# Substitutions in a minibinder directed at a Tremellales thioredoxin

The starting design is an 85-residue minibinder that lays its first helix across a thioredoxin from Tremellales, with a loop and a strand making further contact. All structures and outcomes described here are computed, not measured.

Target sequence: MPLSKSFRIATNTVRFARSVHSSPVARDHFLNANREVFEKRALDANSSKPLLVDFTASWCGPCKILGPMLQRLTTPDTPYDLMTVDVDENNALAAEYKVSAVPFVVGFKNGKPVDKFIGMLPEAKVKAFLESL

Starting binder sequence: DEDYILILKLAKFAYRALDQLIEEGVVDPSERLFKFKAEIKEDSIIFTVETQKGVTGSVEFDKSKSDEEMKKIMLDFMRDLYESQ

Along the binder's first helix, Y4 rests against target A95, K98 and S100, I5 meets target N91, and I7 meets target S100. Binder L8 sits among the target's V87, V99 and A101. Binder A11, K12 and Y15 gather around target W59, with K12 also forming a salt bridge to target D88 and Y15 extending to target C60 and P62. Outside this helix, binder D1 lies by target A95, L33 covers target G61 and P62, and F36 touches target A101.

Each trial modifies the working design, meaning the best design so far, and is compared with it. All substitutions are in the binder.

## Trial 1: L33→M

For the L33→M variant, predicted affinity for the target rises relative to the starting design. In this binder loop, leucine contacts target G61 and P62, while methionine keeps both and also reaches I65. Its longer, unbranched side chain probably adapts more readily to this nonpolar surface. L33→M is carried forward.

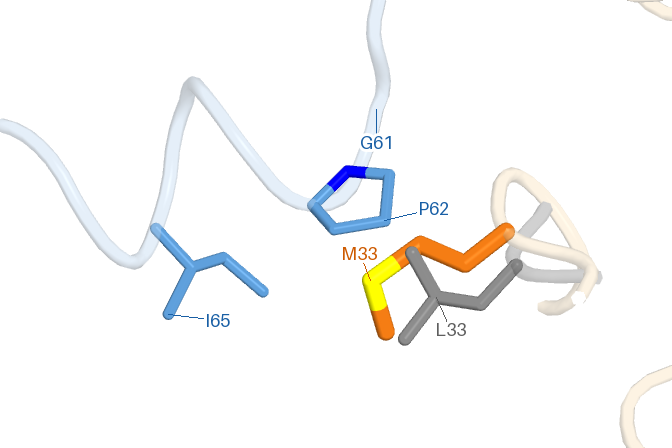
L33→M beside target G61, P62 and I65, with the old side chain in gray, the new one in orange and target residues in blue. These views use one predicted model apiece and draw its polar contacts as dashes; the description keeps to bonds found in a majority of the models.

## Trial 2: D67→E

D67→E, when placed in the working design, leaves predicted binding about where it was. The position belongs to the binder's second helix, and neither residue makes lasting contact with the target. Lengthening an acidic side chain here appears to matter little, and D67 is retained.

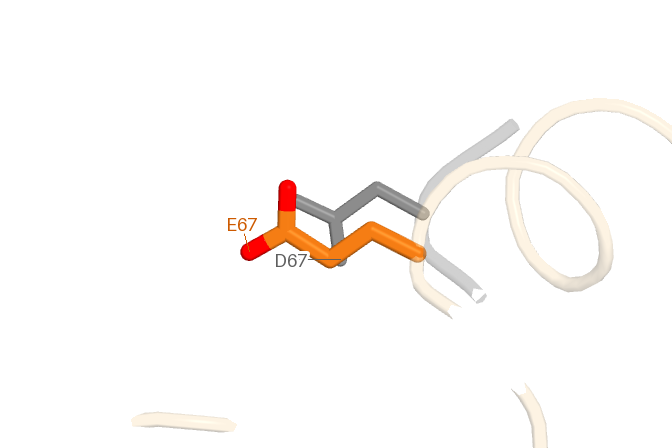
D67→E, with no target residue near enough to be drawn.

## Trial 3: L8→W

The L8→W variant is assessed next, and its predicted binding is far weaker than that of the working design. Leucine fits against the small aliphatic side chains of target V87, V99 and A101. With tryptophan, the binder cannot be placed reliably, so no new contacts can be described. The rigid indole may be too bulky for this patch. L8 stays.

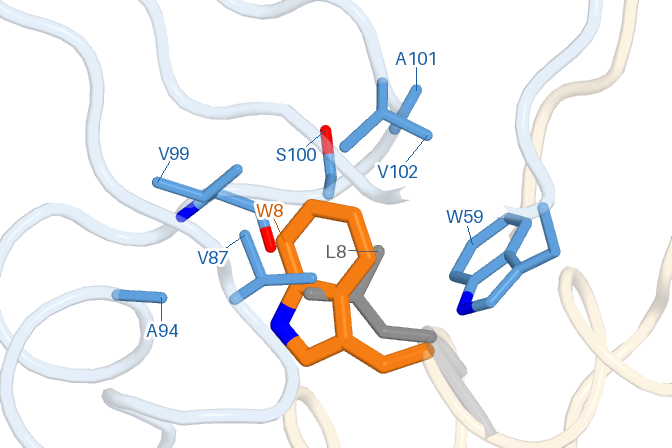
L8→W among target residues including W59, V87, V99 and A101.

## Trial 4: L8→E

There is reason to expect that L8→E makes binding much weaker. Again, no dependable binding arrangement emerges. Glutamate is much closer to leucine in size, but it would bring a charge against target V87 and V99, and shedding water there is costly. Together with the tryptophan result, this suggests that both shape and nonpolar character matter. The substitution is discarded.

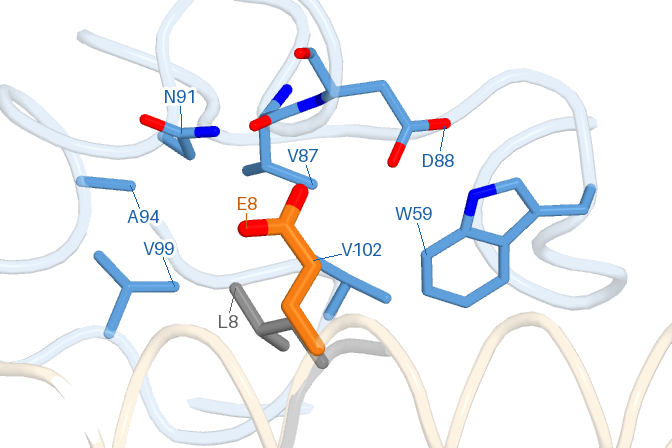
L8→E, overlaid on the earlier design's pose, near target V87, D88, V99 and V102.

## Trial 5: D1→E

The conservative substitution D1→E is predicted to leave binding essentially as it is. In the working design, this terminal residue only grazes target A95, and glutamate does the same. The extra methylene finds no new partner, and the binder keeps D1.

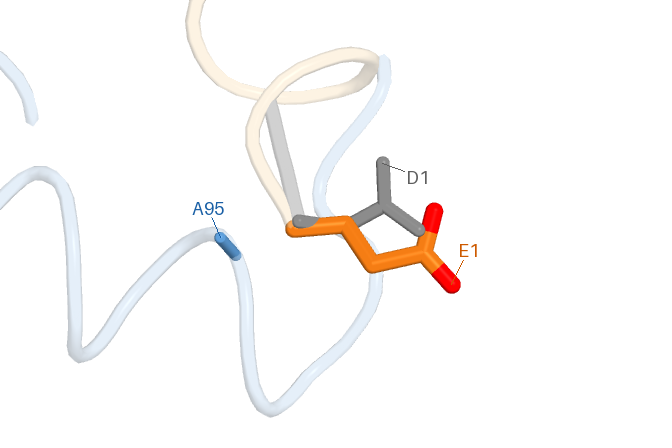
D1→E next to target A95.

## Trial 6: A11→L and D67→E

With A11→L and D67→E together, predicted affinity falls. Binder A11 lies against target W59; leucine keeps that contact and adds target A101, but the binder shifts. Its L8 picks up target S100, while its M33 loses target G61 and I65.

Position 67 remains out of contact, and D67→E alone had little effect, so A11→L is the likelier cause. A larger side chain may displace the helix, gaining local contact at the expense of the overall fit. Neither substitution is kept.

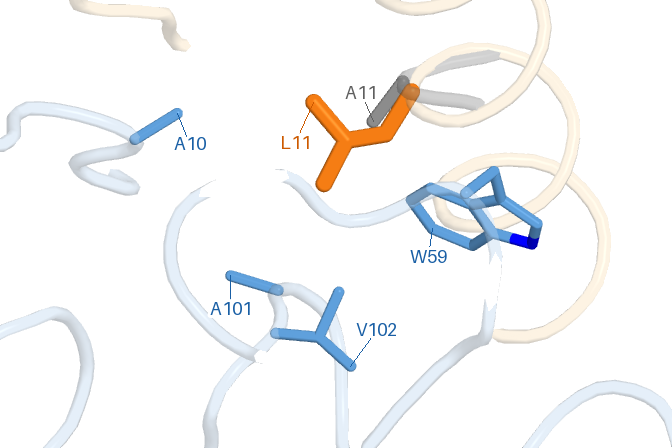
A11→L near target W59, A101 and V102, with the old binder overlaid on the new pose.

## Trial 7: A11→V

Introducing A11→V shifts predicted binding sharply for the worse. Valine still touches target W59 and, as in the previous trial, binder L8 gains target S100 while M33 loses target G61 and I65.

Both replacements suggest that alanine suits the limited room here. The contacts do not explain why the smaller valine fares worse than leucine, although branching next to the backbone is generally unfavorable in a helix. A11 is retained.

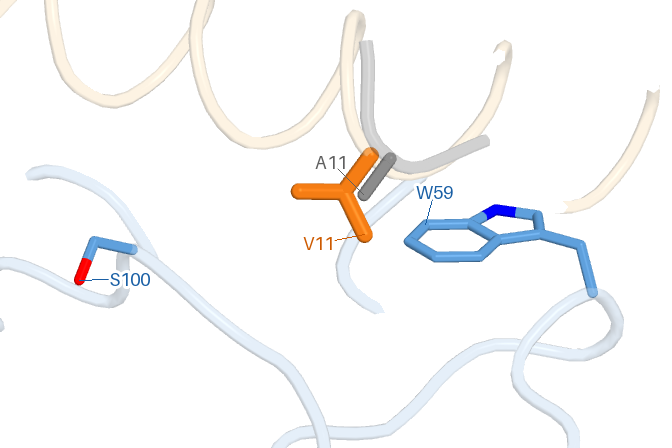
A11→V with target W59 and S100.

## Trial 8: L8→Q and F36→K

The variant combining L8→Q and F36→K has far weaker modelled binding than the working design. Its position on the target is too uncertain to assign contacts. Glutamine puts a polar amide where leucine met target V87, V99 and A101, and lysine puts a charge on the first strand, where phenylalanine met target A101. Either could be responsible, and both are dropped.

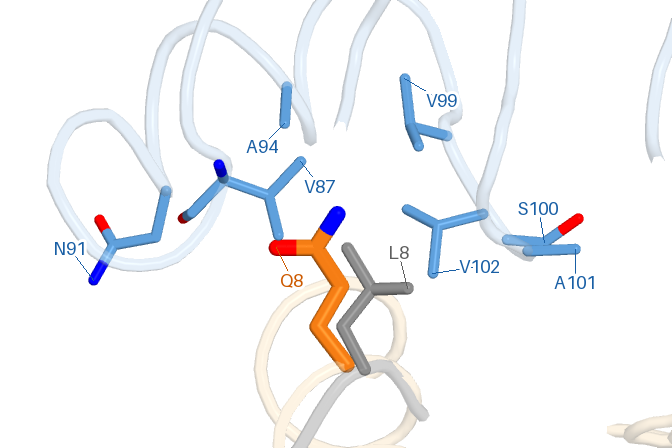
L8→Q, overlaid on the earlier design's pose, near target V87, V99, A101 and V102.

## Trial 9: K12→Q and T51→S

K12→Q with T51→S is expected to make binding much weaker. Glutamine still lies against target W59 but, lacking a charge, cannot preserve lysine's salt bridge to target D88. Binder M33 also loses target G61. Position 51, on the second strand, has no persistent target contact with either residue. The missing charge pair is a plausible cause, though this trial does not isolate it. The working design is unchanged.

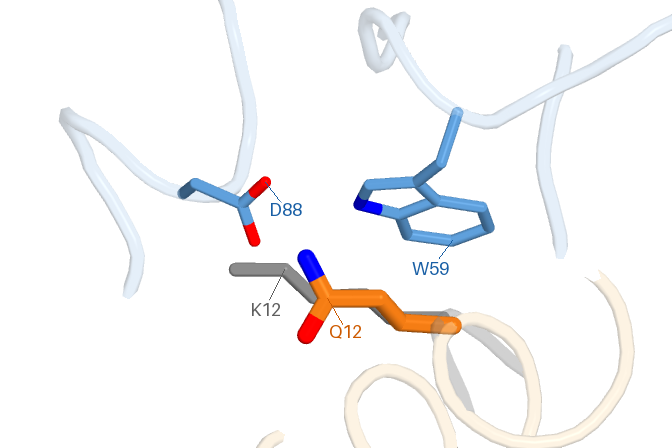
K12→Q beside target W59 and D88.

## Trial 10: Y4→L and L8→Q

The paired first-helix substitutions Y4→L and L8→Q are predicted to weaken binding greatly. No trustworthy placement is found for the variant. It gives up both the aromatic ring that met target A95, K98 and S100 and the leucine that met target V87, V99 and A101. The result fits the other replacements of L8, but the two effects cannot be separated. Neither substitution is adopted.

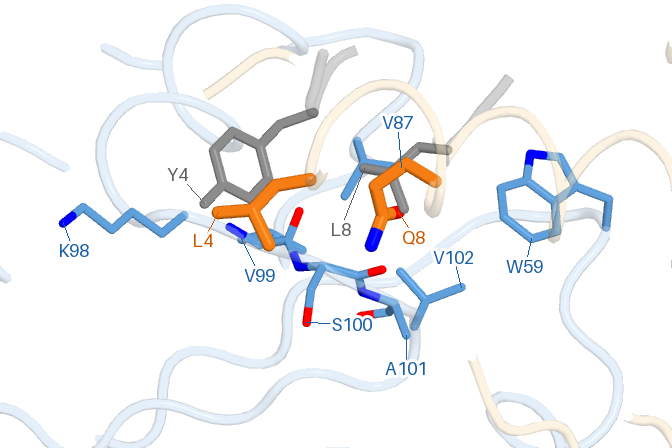
Y4→L and L8→Q near target residues including V87, K98, V99 and S100.

## Trial 11: F36→L and M70→L

For the variant with F36→L and M70→L, computed affinity rises. Leucine at position 36 keeps the contact with target A101, and position 70, in the second helix, stays out of contact. Binder M33 gains target M120 and gives up G61 and I65, while binder I5 loses target N91.

The smaller residue at 36 may let the nearby loop settle differently, or L70 may alter the binder's internal packing; neither is tested alone. The M33 contact with target I65 is evidently dispensable in this setting. Both substitutions join L33→M in the working design.

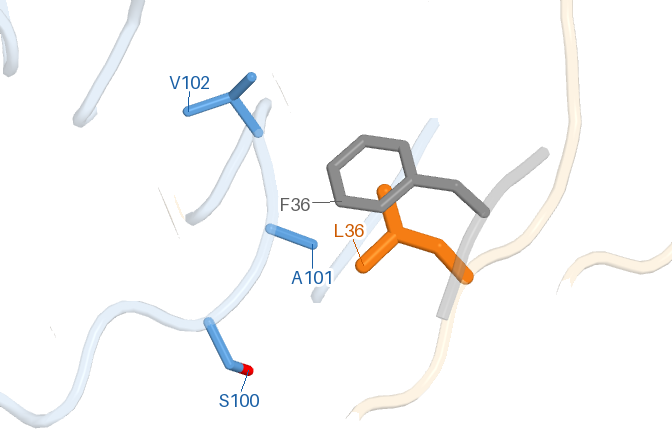
F36→L beside target S100, A101 and V102.

## Trial 12: E83→K

E83→K, added to the updated working design, leaves modelled binding about the same. Neither side chain engages the target from this position near the end of the second helix, which probably explains why a charge reversal is tolerated. E83 stays.

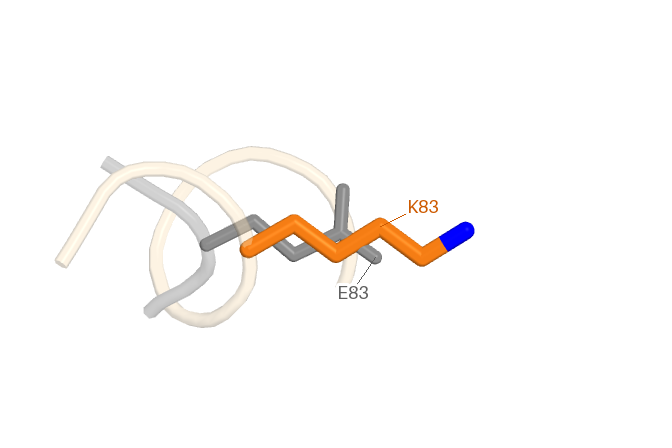
E83→K, with no target residue within drawing range.

## Trial 13: K12→H

Predicted binding of the K12→H variant is far weaker than that of the working design. Lysine lies along target W59 and pairs with target D88, whereas histidine holds neither contact, and the binder moves. Histidine is shorter and mostly uncharged at neutral pH, so it probably cannot supply the reach or the charge this site favors. K12 is retained.

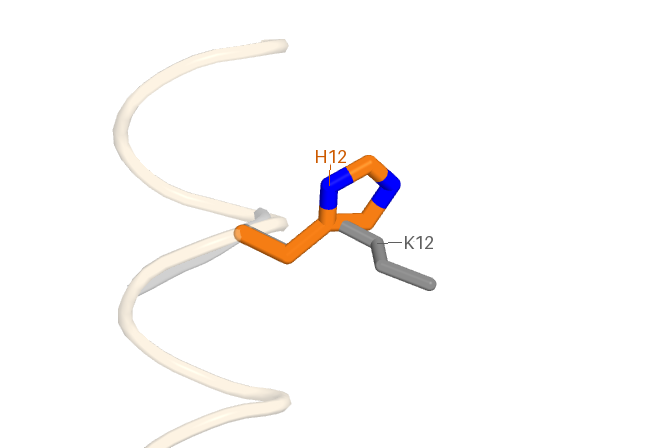
K12→H, with the old binder overlaid on the new pose and no target residue close enough to show.

## Trial 14: Y4→L

Y4→L on its own is expected to make binding much weaker. Leucine keeps target A95 and K98 but loses S100, which binder L8 now touches as the binder repositions. Tyrosine's long, flat side chain seems to span this surface in a way leucine cannot. The loss in trial 10 therefore need not have come from L8→Q alone. Y4 remains.

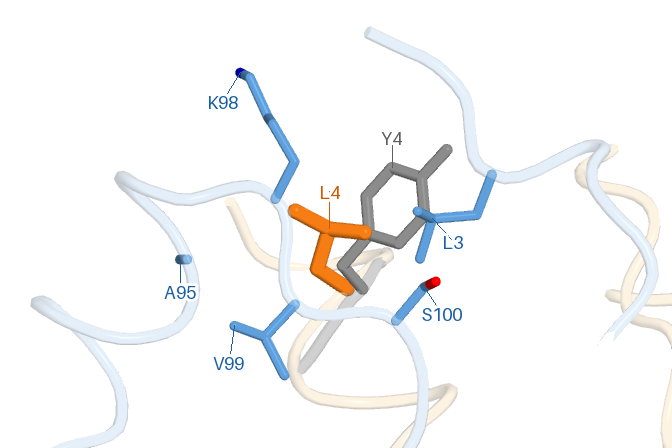
Y4→L near target A95, K98, V99 and S100, with the old binder overlaid on the new pose.

## Trial 15: M33→I and E83→K

The combination of M33→I and E83→K is predicted to weaken binding. Methionine reaches target P62 and M120, whereas isoleucine makes no sustained contact, and binder L36 also loses target A101. Position 83 still does not touch the target, and E83→K alone changed little, which points to M33→I. As in the earlier comparison with leucine, a long, flexible chain appears to serve better than a branched one. Both substitutions are set aside.

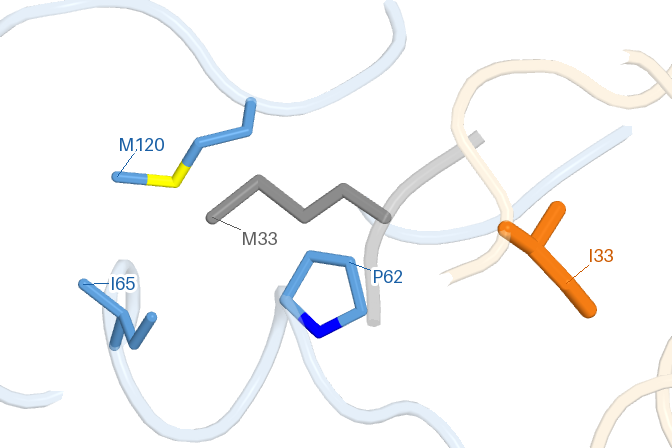
M33→I near target P62, I65 and M120.

## Trial 16: K12→Q and S30→V

With K12→Q and S30→V, predicted affinity falls steeply. Glutamine again keeps target W59 and forfeits the salt bridge to target D88. Binder loop position 30 has no stable target contact before or after. A contribution from S30→V cannot be excluded, but every variant lacking K12 loses the salt bridge and fares far worse. Neither substitution is carried forward.

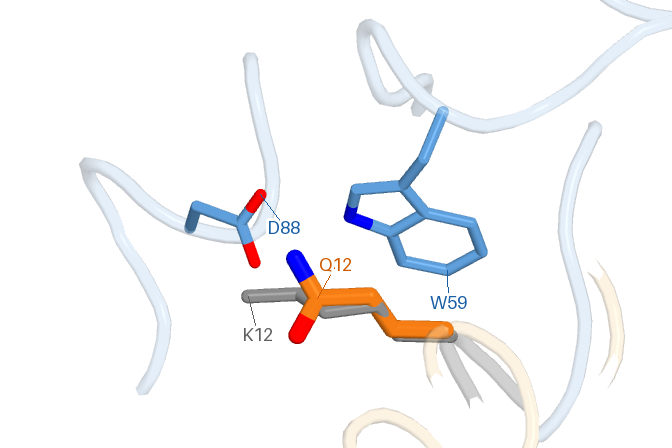
K12→Q with target W59 and D88.

## The resulting design

The best design overall comes from trial 11 and carries L33→M, F36→L and M70→L. Its predicted binding is far stronger than that of the starting design, and its interface is modelled with confidence.

Final binder sequence: DEDYILILKLAKFAYRALDQLIEEGVVDPSERMFKLKAEIKEDSIIFTVETQKGVTGSVEFDKSKSDEELKKIMLDFMRDLYESQ

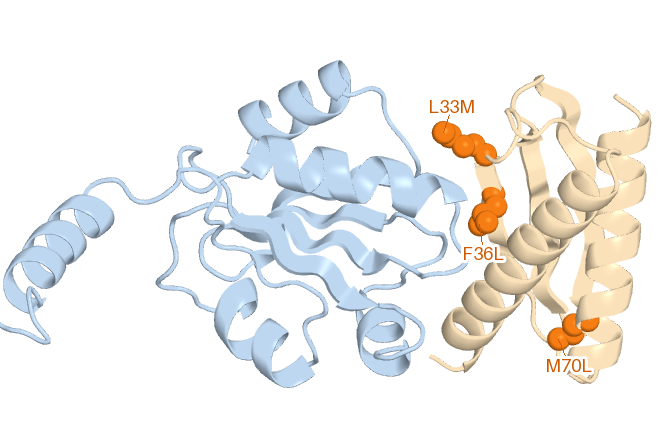
The whole final complex, with the target in pale blue, the binder in pale orange and side chains that differ from the start as orange spheres.

## What this target wants from a binder

The predictions favor a helix fitted closely to the target's surface. They call for tyrosine at binder position 4, spanning target A95, K98 and S100, and a medium-sized aliphatic leucine at 8, against target V87 and V99. Position 11 does best with a small alanine beside target W59, and position 12 with a long, positive lysine that lies along W59 and pairs with target D88. Binder I7, on target S100, and Y15, on target W59 and P62, also contribute contacts but were not varied.

Beyond the helix, the predictions favor a flexible methionine at binder position 33, reaching target P62 and M120. Leucine at 36, against target A101, is supported only in combination with L70.

They argue against bulk or polarity at binder position 8, enlarging A11, shortening Y4 to leucine, removing the charge of K12 and placing a branched residue at 33. The substitutions tried at positions 1, 67 and 83, which have little or no target contact, offer no predicted gain.